The surface we are looking at belongs to a CinA C-terminal domain-containing protein from unclassified Chloroflexota. It takes in one face of a helix, neighbouring strands and nearby loops, and our binder, an antibody Fv, covers it with loops from both chains.

Here is the target: MKPLQTRLRRRKLTVAAAESCTGGLLASVLTAHSGSSEDFKGGAVVYSNEAKTIYADVAPDLIHGHGAVSSVVAGALARGARSRLNATIGLGVTGIAGPGGATPGKPVGLTYVAVDSDAYSAVKKHEWPYDREGNRLASVGAALDLLEKAME

And here is the starting binder: VH: QVQLVQSGAEVKKPGSSVKVSCKASGGTFERYTYSWVRQAPGQGLEYLGEVDVYINLVNYNKKFKGRVTITADKSTSTAYMELSSLRSEDTAVYYCARRLSRALGDDDPDFYWGQGTMVTVSS VL: DVVMTQSPLSLPVTLGQPASISCRSSQSLVNKDGDIYLNWFQQRPGQSPRRLIYKASNRDSGVPDRFSGSGSGTDFTLKISRVEAEDVGVYYCMQDKRYPFTFGQGTKLEIK

Predicted structure:
């Protein structure tokens, strides 16, 4: 995390995040080192569908049409976080950490991570094989990888 | 040139413990998962567990619950596996193996193994 | 645990002829997007294992193209189009979809 923070500050890039299944863990990692207020603008834990709309501007019909755990919603979370905080880069995470919460076609471990920026935007789908805490840790790691790619 | 160099062969008594090291060179140690697999003489391969250094997550085969401890030391680029309460059935070659953290992607065409460490448990 | 079953367990082959090894899993190794969590390893006599195939069909770096993998769901196959003397050894399938990861019993390939 330290090298990533140094690169963000050097390039005067800022990050905002909207996270669901990671429950605040992404923001915790993004703020782990002193001086993070210069590069991390803030984030929201958008655990409910209503919270995704209120805090990240995710249109309700996207959630109804695709489900909260979907590529479309992950992308909307990243864009919404970025826009609301006027950040250079937005991150979005939505998934099923388990042990419950699976639905047909959406197993435990299913996670979408997204990044949005002028230079690079992507959504990556994962199906983690871990327990709840492992799935959350893996999701944060994948989001940080996308953040690094957005700075390349 | 990726290399995984394991510690040397060990002869142990039942009830004792063994700790095998796996020193990695080449690449960035912190991006990888280090897995431990054993092979009893004339037998197949058996997974013990792994440490994903990138996300700081350890997974164990529950068959060995309470007897296996897997750790990593970033400062020396070394992974470790400790097996306690040794039995004669634990006589095997123990391998470490490295692959990219799953959090970083699924399409890494490189998977590396150490040379193996023979652990013999006899009275 | 996911049980991996290989056949045959012993495979004598004439030099230059094709070889085929089957692997069956007790559970599907495919996720919803079609990603397949099946790997093939080769262990030459006295050596550490080497991965040949990942994701059922992708060859690892430096693996000759005479090795190919196929299959989906619960049924998988490793093929060697023309067996060479250096191919002698034991071949293992392994699943990495669910912990603990599990191996097949191995198939010993020998030259007649």
């Amino acid at each position: 995390m330290k090298p990533l923070q140094t690169r963000l500050r050097r390039r005067k890039l800022t990050v905002a995040a909207a996270e669901s299944c990671t429950g605040g863990l992404l923001a915790s990692v993004l703020t782990a080192h002193s001086g993070s207020s210069e590069d991390f603008k803030g984030g929201a834990v958008v655990y409910s569908n209503e919270a995704k709309t209120i805090y990240a501007d995710v249109a309700p019909d996207l959630i109804h049409g695709h489900g909260a755990v979907s590529s479309v919603v992950a992308g909307a979370l990243a864009r919404g976080a970025r826009s609301r905080l006027n950040a250079t880069i937005g991150l979005g995470v939505t998934g099923i950490a388990g042990p419950g919460g699976a639905t047909p076609g959406k197993p435990v471990g299913l996670t979408y991570v997204a990044v949005d920026s002028d230079a690079y935007s992507a959504v990556k789908k994962h199906e983690w094989p871990y327990d709840r805490e492992g799935n959350r840790l893996a999701s944060v790691g994948a989001a940080l990888d996308l953040l690094e790619k957005a700075m390349e | 040139q990726v290399q995984l160099v394991q510690s040397g062969a060990e002869v142990k008594k039942p009830g004792s413990s063994v700790k095998v090291s796996c020193k990695a060179s080449g690449g960035t140690f912190e991006r990888y998962t280090y897995s431990w697999v054993r092979q009893a003489p004339g037998q197949g391969l058996e997974y013990l567990g792994e440490v994903d250094v990138y996300i700081n997550l350890v997974n164990y085969n529950k068959k060995f619950k309470g007897r296996v401890t897997i750790t990593a030391d970033k400062s020396t680029s070394t992974a470790y596996m400790e097996l306690s309460s040794l039995r004669s059935e634990d006589t095997a070659v123990y391998y470490c193996a490295r692959r990219l953290s799953r959090a970083l992607g699924d399409d890494d065409p490189d998977f590396y193994w150490g040379q193996g460490t023979m652990v013999t448990v006899s009275s | 645990d996911v049980v991996m079953t290989q056949s045959p367990l012993s495979l004598p082959v004439t030099l230059g002829q094709p070889a085929s090894i089957s692997c069956r899993s007790s559970q599907s190794l495919v996720n919803k997007d079609g990603d397949i969590y099946l790997n093939w390893f080769q262990q030459r006599p006295g050596q550490s294992p080497r991965r040949l195939i990942y994701k059922a069909s992708n060859r690892d770096s430096g693996v000759p193209d005479r090795f190919s993998g196929s299959g989906s769901g619960t049924d998988f196959t490793l093929k060697i189009s023309r067996v060479e003397a250096e191919d002698v050894g034991v071949y293992y399938c392994m699943q990495d979809k669910r912990y603990p990861f599990t191996f097949g019993q191995g198939t010993k390939l020998e030259i007649k």

All structures and binding outcomes here are computed estimates, and none has been measured. Numbering runs sequentially along each chain. I label binder residues heavy or light, so unlabelled ones are the target's. Each design is made from, and compared with, the best so far, which I call the parent sequence.

## Design 1

We begin with heavy Ile55→Ala and light Asp33→Glu. The isoleucine rests against Tyr130, Leu137 and Ala138, and the aspartate forms a salt bridge with Lys125. The pair probably impairs predicted binding severely. No reliable pose emerges, so I suspect lost hydrophobic contact but cannot separate the swaps.

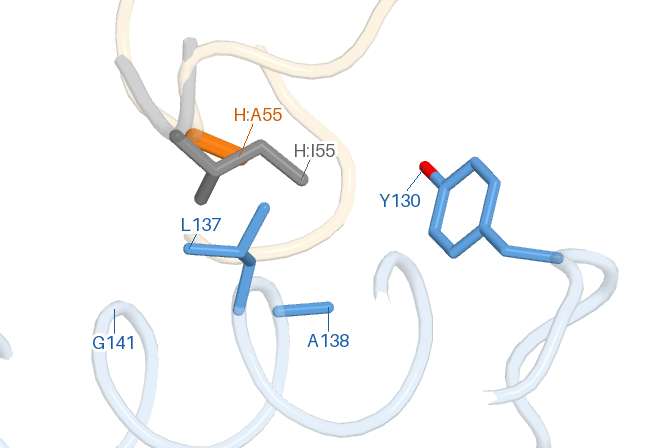
Heavy Ile55→Ala is overlaid on the parent's pose, with the old side chain gray, the new one orange, and target Tyr130, Leu137 and Ala138 blue. These views use one predicted model apiece and draw its polar contacts as dashes; the description keeps to bonds found in a majority of the models.

## Design 2

Heavy Ile55→Lys changes that same isoleucine alone. My guess, from the modelling, is that it greatly weakens binding. The pose is again uncertain, but a charge plausibly suits this greasy patch poorly.

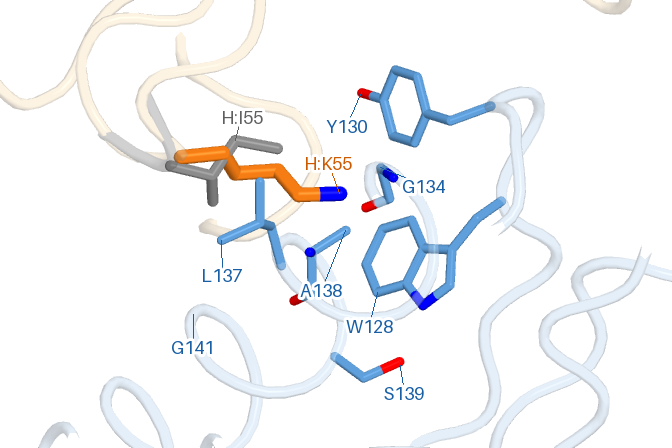
Heavy Ile55→Lys is overlaid on the parent's pose near Tyr130, Leu137 and Ala138.

## Design 3

Next is heavy Tyr54→Phe. The tyrosine lies against Gly141 and hydrogen-bonds to its backbone. Predicted affinity shows a steep decline from the parent sequence. There is no trustworthy pose, but only the hydroxyl is gone, which suggests that its bond matters.

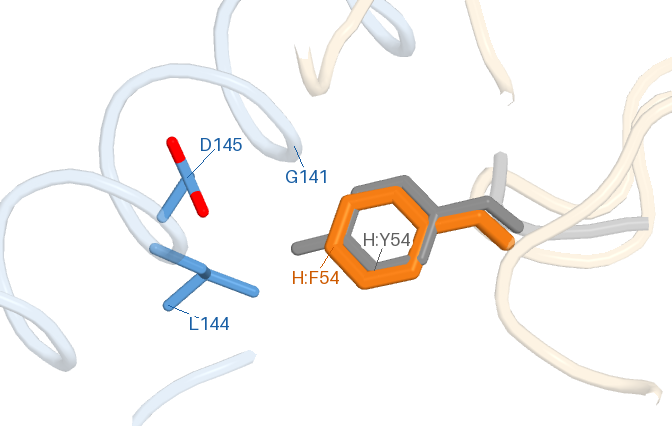
Heavy Tyr54→Phe appears with Gly141, Leu144 and Asp145.

## Design 4

Light Tyr99→Met replaces a ring that touches Pro129 and Tyr130. It probably improves binding, by a large computed margin, and becomes the parent sequence. Methionine still touches Tyr130, and its backbone hydrogen-bonds to that of Pro129. Light Lys97 gains a salt bridge with Glu127 and light Phe101 meets Pro129, although heavy Ile55 leaves Tyr130. Perhaps the flexible side chain lets the loop settle closer.

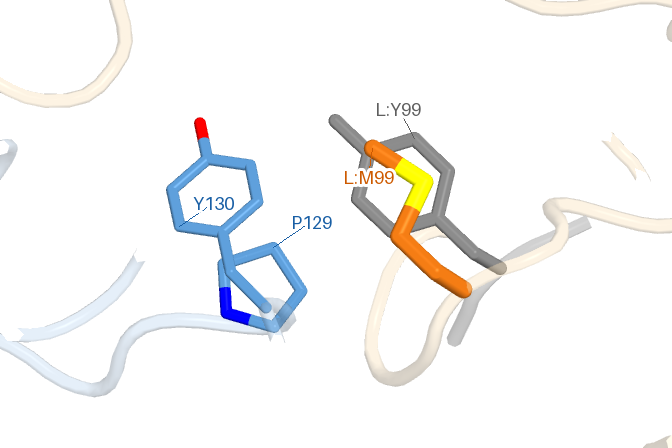
Light Tyr99→Met is shown beside Pro129 and Tyr130.

## Design 5

Light Phe101→Ser swaps the ring now touching Pro129. My guess is that predicted binding stays about the same, and the parent stands. Serine makes no lasting contact, and the new salt bridge and backbone bond disappear. Light Lys32 gains a hydrogen bond to the Gly105 backbone, which may compensate.

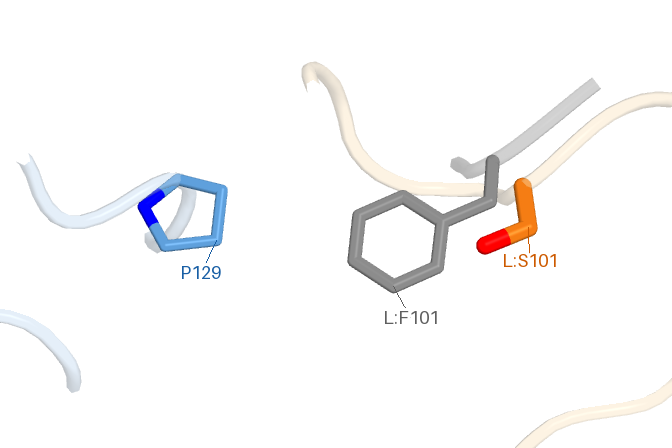
Light Phe101→Ser is shown with Pro129.

## Design 6

Heavy Tyr54→Phe returns at Gly141, joined by heavy Leu57→Phe, where leucine touches Tyr130 and Gly134. Expected affinity shows no real departure from the parent sequence, which we keep. The Gly141 hydrogen bond goes, while heavy Phe57 also reaches Glu133 and Leu137. That broader contact may offset the loss, though the parent has also changed since design 3.

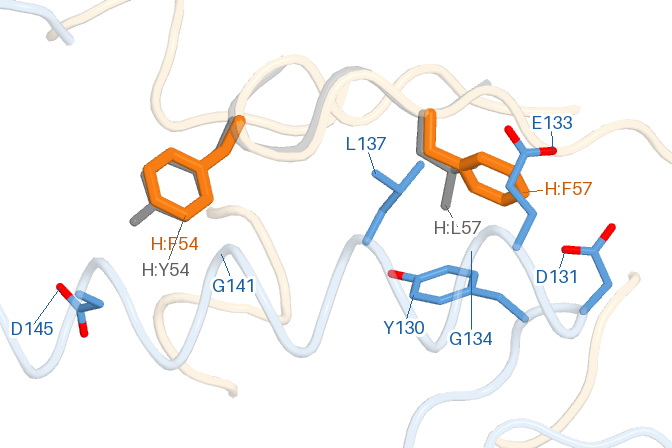
Heavy Leu57→Phe and Tyr54→Phe appear with Tyr130, Glu133, Gly134, Leu137 and Gly141.

## Design 7

At the same two sites, we pair heavy Tyr54→Phe with heavy Leu57→Ile. This probably impairs modelled binding badly, and no dependable pose results. Isoleucine, branched near its backbone, may be unable to cover for the missing hydroxyl as a ring might.

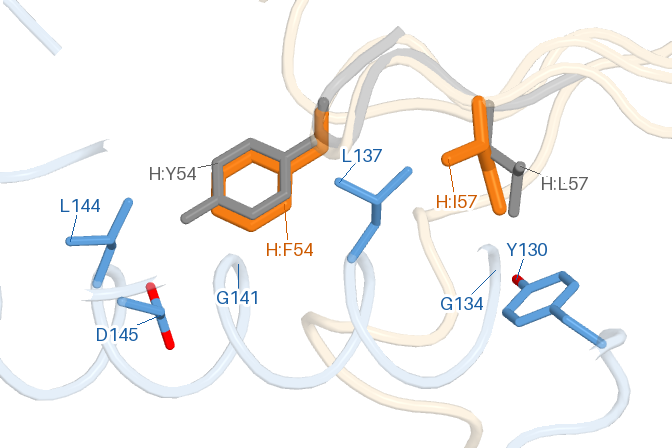
Heavy Leu57→Ile and Tyr54→Phe appear with Tyr130, Gly134, Leu137 and Gly141.

## Design 8

Now come heavy Arg102→His and light Arg98→Ser. The heavy arginine lies along Trp128 and Pro129 and hydrogen-bonds to the Glu127 backbone, while the light one grazes Pro129. My guess, from the prediction, is that the pair weakens binding. Histidine keeps the packing without the bond, and light Lys97 loses its salt bridge. A looser hold on Glu127 could be responsible, through either swap.

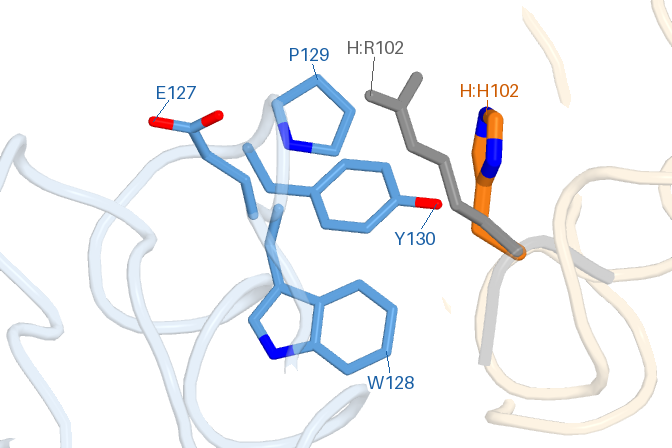
Heavy Arg102→His is drawn with Glu127, Trp128 and Pro129.

## Design 9

Heavy Arg102→Leu changes that arginine again, alongside light Tyr37→Gln, where tyrosine only brushes Glu127. Predicted affinity improves over the parent sequence, so both carry forward. Leucine keeps the Trp128 and Pro129 contacts, and glutamine has no stable partner. Light Asn31 meets Glu127, and light Lys32 reaches Leu110 and bonds to the Gly105 backbone, while light Asp33 loses its salt bridge. The gain may come from this light-chain loop resettling.

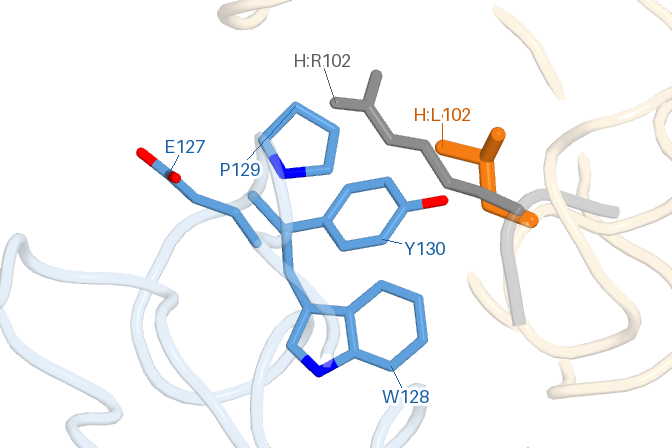
Heavy Arg102→Leu is drawn with Glu127, Trp128 and Pro129.

## Design 10

Here we combine heavy Arg99→Phe, heavy Leu102→Arg, light Lys32→Thr and light Phe101→Val. Heavy Arg99 has no regular target contact, the leucine and light Phe101 both touch Pro129, and the lysine spans Gly105, Leu110 and Glu127. The set probably improves computed binding, and it becomes the parent sequence.

Threonine touches Pro107, keeps the backbone bond to Glu127 and adds hydrogen bonds to Lys125 and Glu127. Heavy Arg102 bonds to Tyr130, while heavy Phe99 and light Val101 make no consistent contact. A short polar side chain seems to suit this strand, but no swap can claim the credit alone.

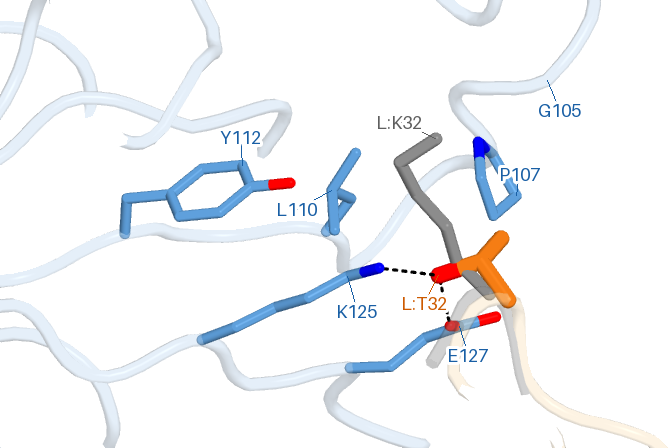
Light Lys32→Thr is shown among Gly105, Pro107, Lys125 and Glu127.

## Design 11

Heavy Tyr54→Gln replaces the ring on Gly141, and light Arg98→Tyr replaces a residue skimming Val108, Trp128 and Pro129. Expected affinity declines from the parent sequence. Glutamine bonds to Asp145 instead, heavy Ile55 shifts from Leu137 to Gly141, and the new tyrosine hardly reaches Pro129. I suspect the flat surface over the glycine prefers a ring.

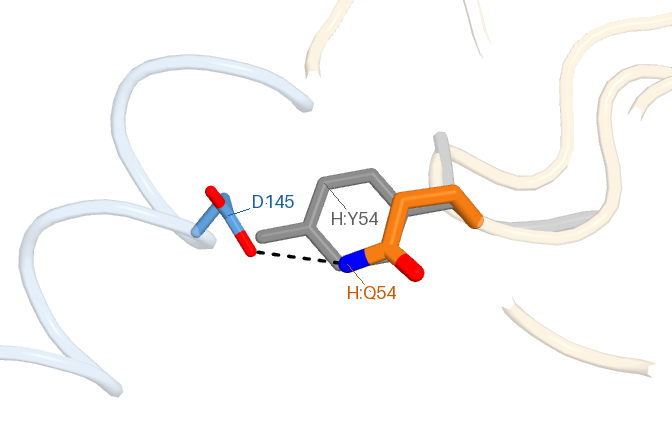
Heavy Tyr54→Gln appears with Asp145, the old binder overlaid on the new pose.

## Design 12

Heavy Leu104→Lys changes a residue resting on Asp145. My guess is that it leaves modelled binding essentially unchanged, so the parent stays. Lysine forms salt bridges with Asp145 and Glu148, but these may only repay the cost of stripping water from the charges.

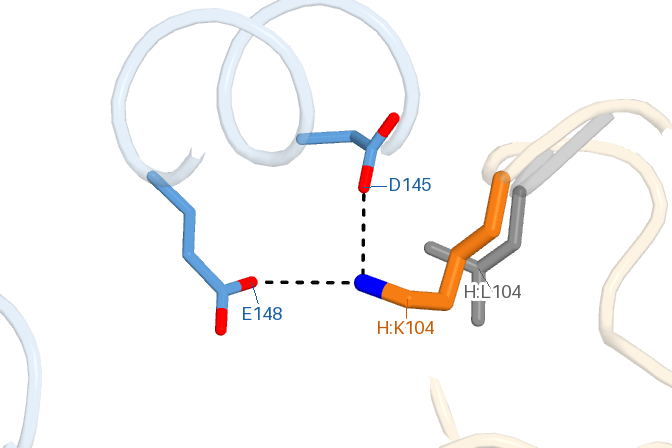
Heavy Leu104→Lys is shown with Asp145 and Glu148.

## Design 13

This design combines heavy Glu50→Gln, heavy Leu57→His, heavy Asn59→Lys and light Asn31→His. The old heavy residues all touch Tyr130, the glutamate only faintly, and the light asparagine touches Glu127. Together the swaps probably impair predicted binding. Heavy His57 and Lys59 both engage Asp131, but heavy Arg102 loses its Tyr130 bond and light Lys97 its salt bridge. Those losses may outweigh the gains.

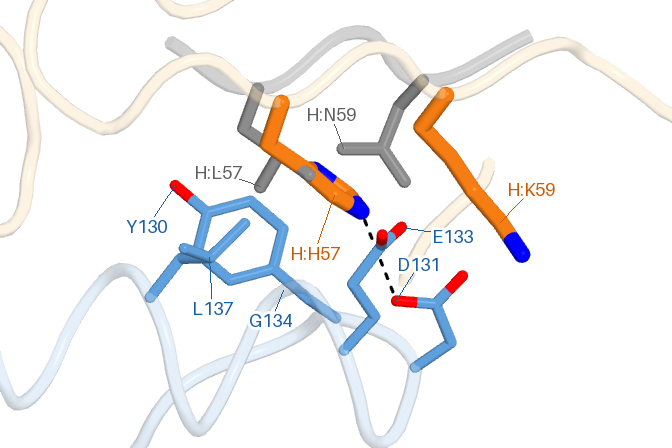
Heavy Leu57→His and Asn59→Lys appear with Tyr130, Asp131 and Leu137.

## Design 14

Heavy Arg102→Lys swaps a residue that touches Pro129 and bonds to Tyr130. Computed affinity shows no clear departure from the parent sequence, which remains. Lysine keeps only the Pro129 contact, and heavy Asn59 leaves Tyr130, so packing against the proline may matter more than the bond.

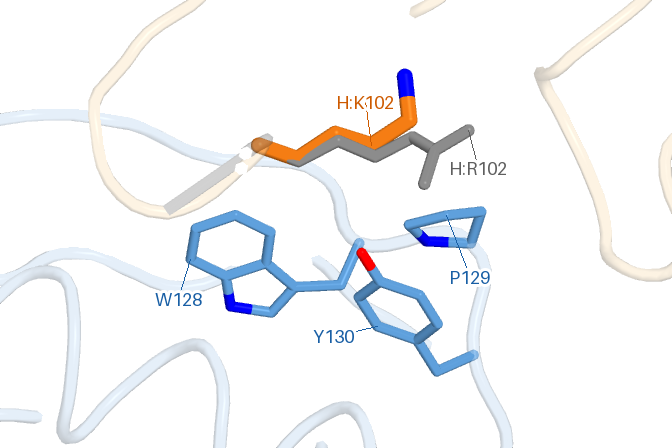
Heavy Arg102→Lys is drawn with Trp128, Pro129 and Tyr130.

## What this surface wants

The best overall is design 10, predicted to bind far better than the start, with a confidently modelled interface. It carries heavy Arg99→Phe and light Lys32→Thr, Tyr37→Gln, Tyr99→Met and Phe101→Val.

Its sequence is: VH: QVQLVQSGAEVKKPGSSVKVSCKASGGTFERYTYSWVRQAPGQGLEYLGEVDVYINLVNYNKKFKGRVTITADKSTSTAYMELSSLRSEDTAVYYCARFLSRALGDDDPDFYWGQGTMVTVSS VL: DVVMTQSPLSLPVTLGQPASISCRSSQSLVNTDGDIQLNWFQQRPGQSPRRLIYKASNRDSGVPDRFSGSGSGTDFTLKISRVEAEDVGVYYCMQDKRMPVTFGQGTKLEIK

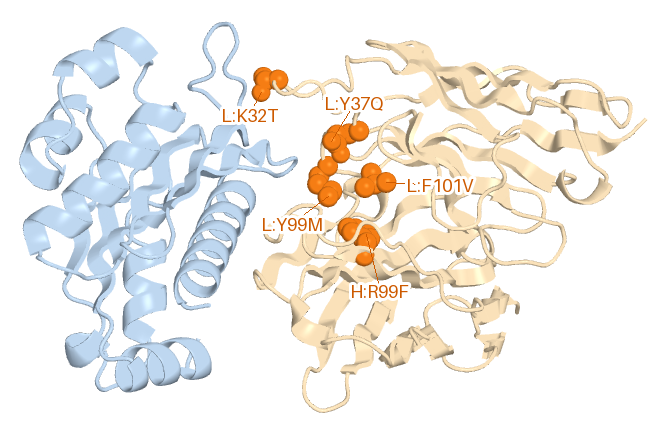
The whole complex shows the target in pale blue, the binder in pale orange, and side chains changed from the start as orange spheres.

On the helix, the predictions favor tyrosine at heavy 54, bonded to Gly141, and hydrophobic side chains at heavy 55 and 57 around Leu137. From Lys125 to Tyr130, they favor methionine at light 99, the only gain traced to a single swap, and a long side chain at heavy 102 against Pro129. With less certainty, they favor threonine at light 32 and lysine at light 97, both holding Glu127.

They argue against lysine at heavy 55, and against removing the heavy 54 hydroxyl without compensation. Extra salt bridges at Asp131 or Asp145 come with no predicted gain, so look first to close packing and hydrogen bonds to the target's backbone.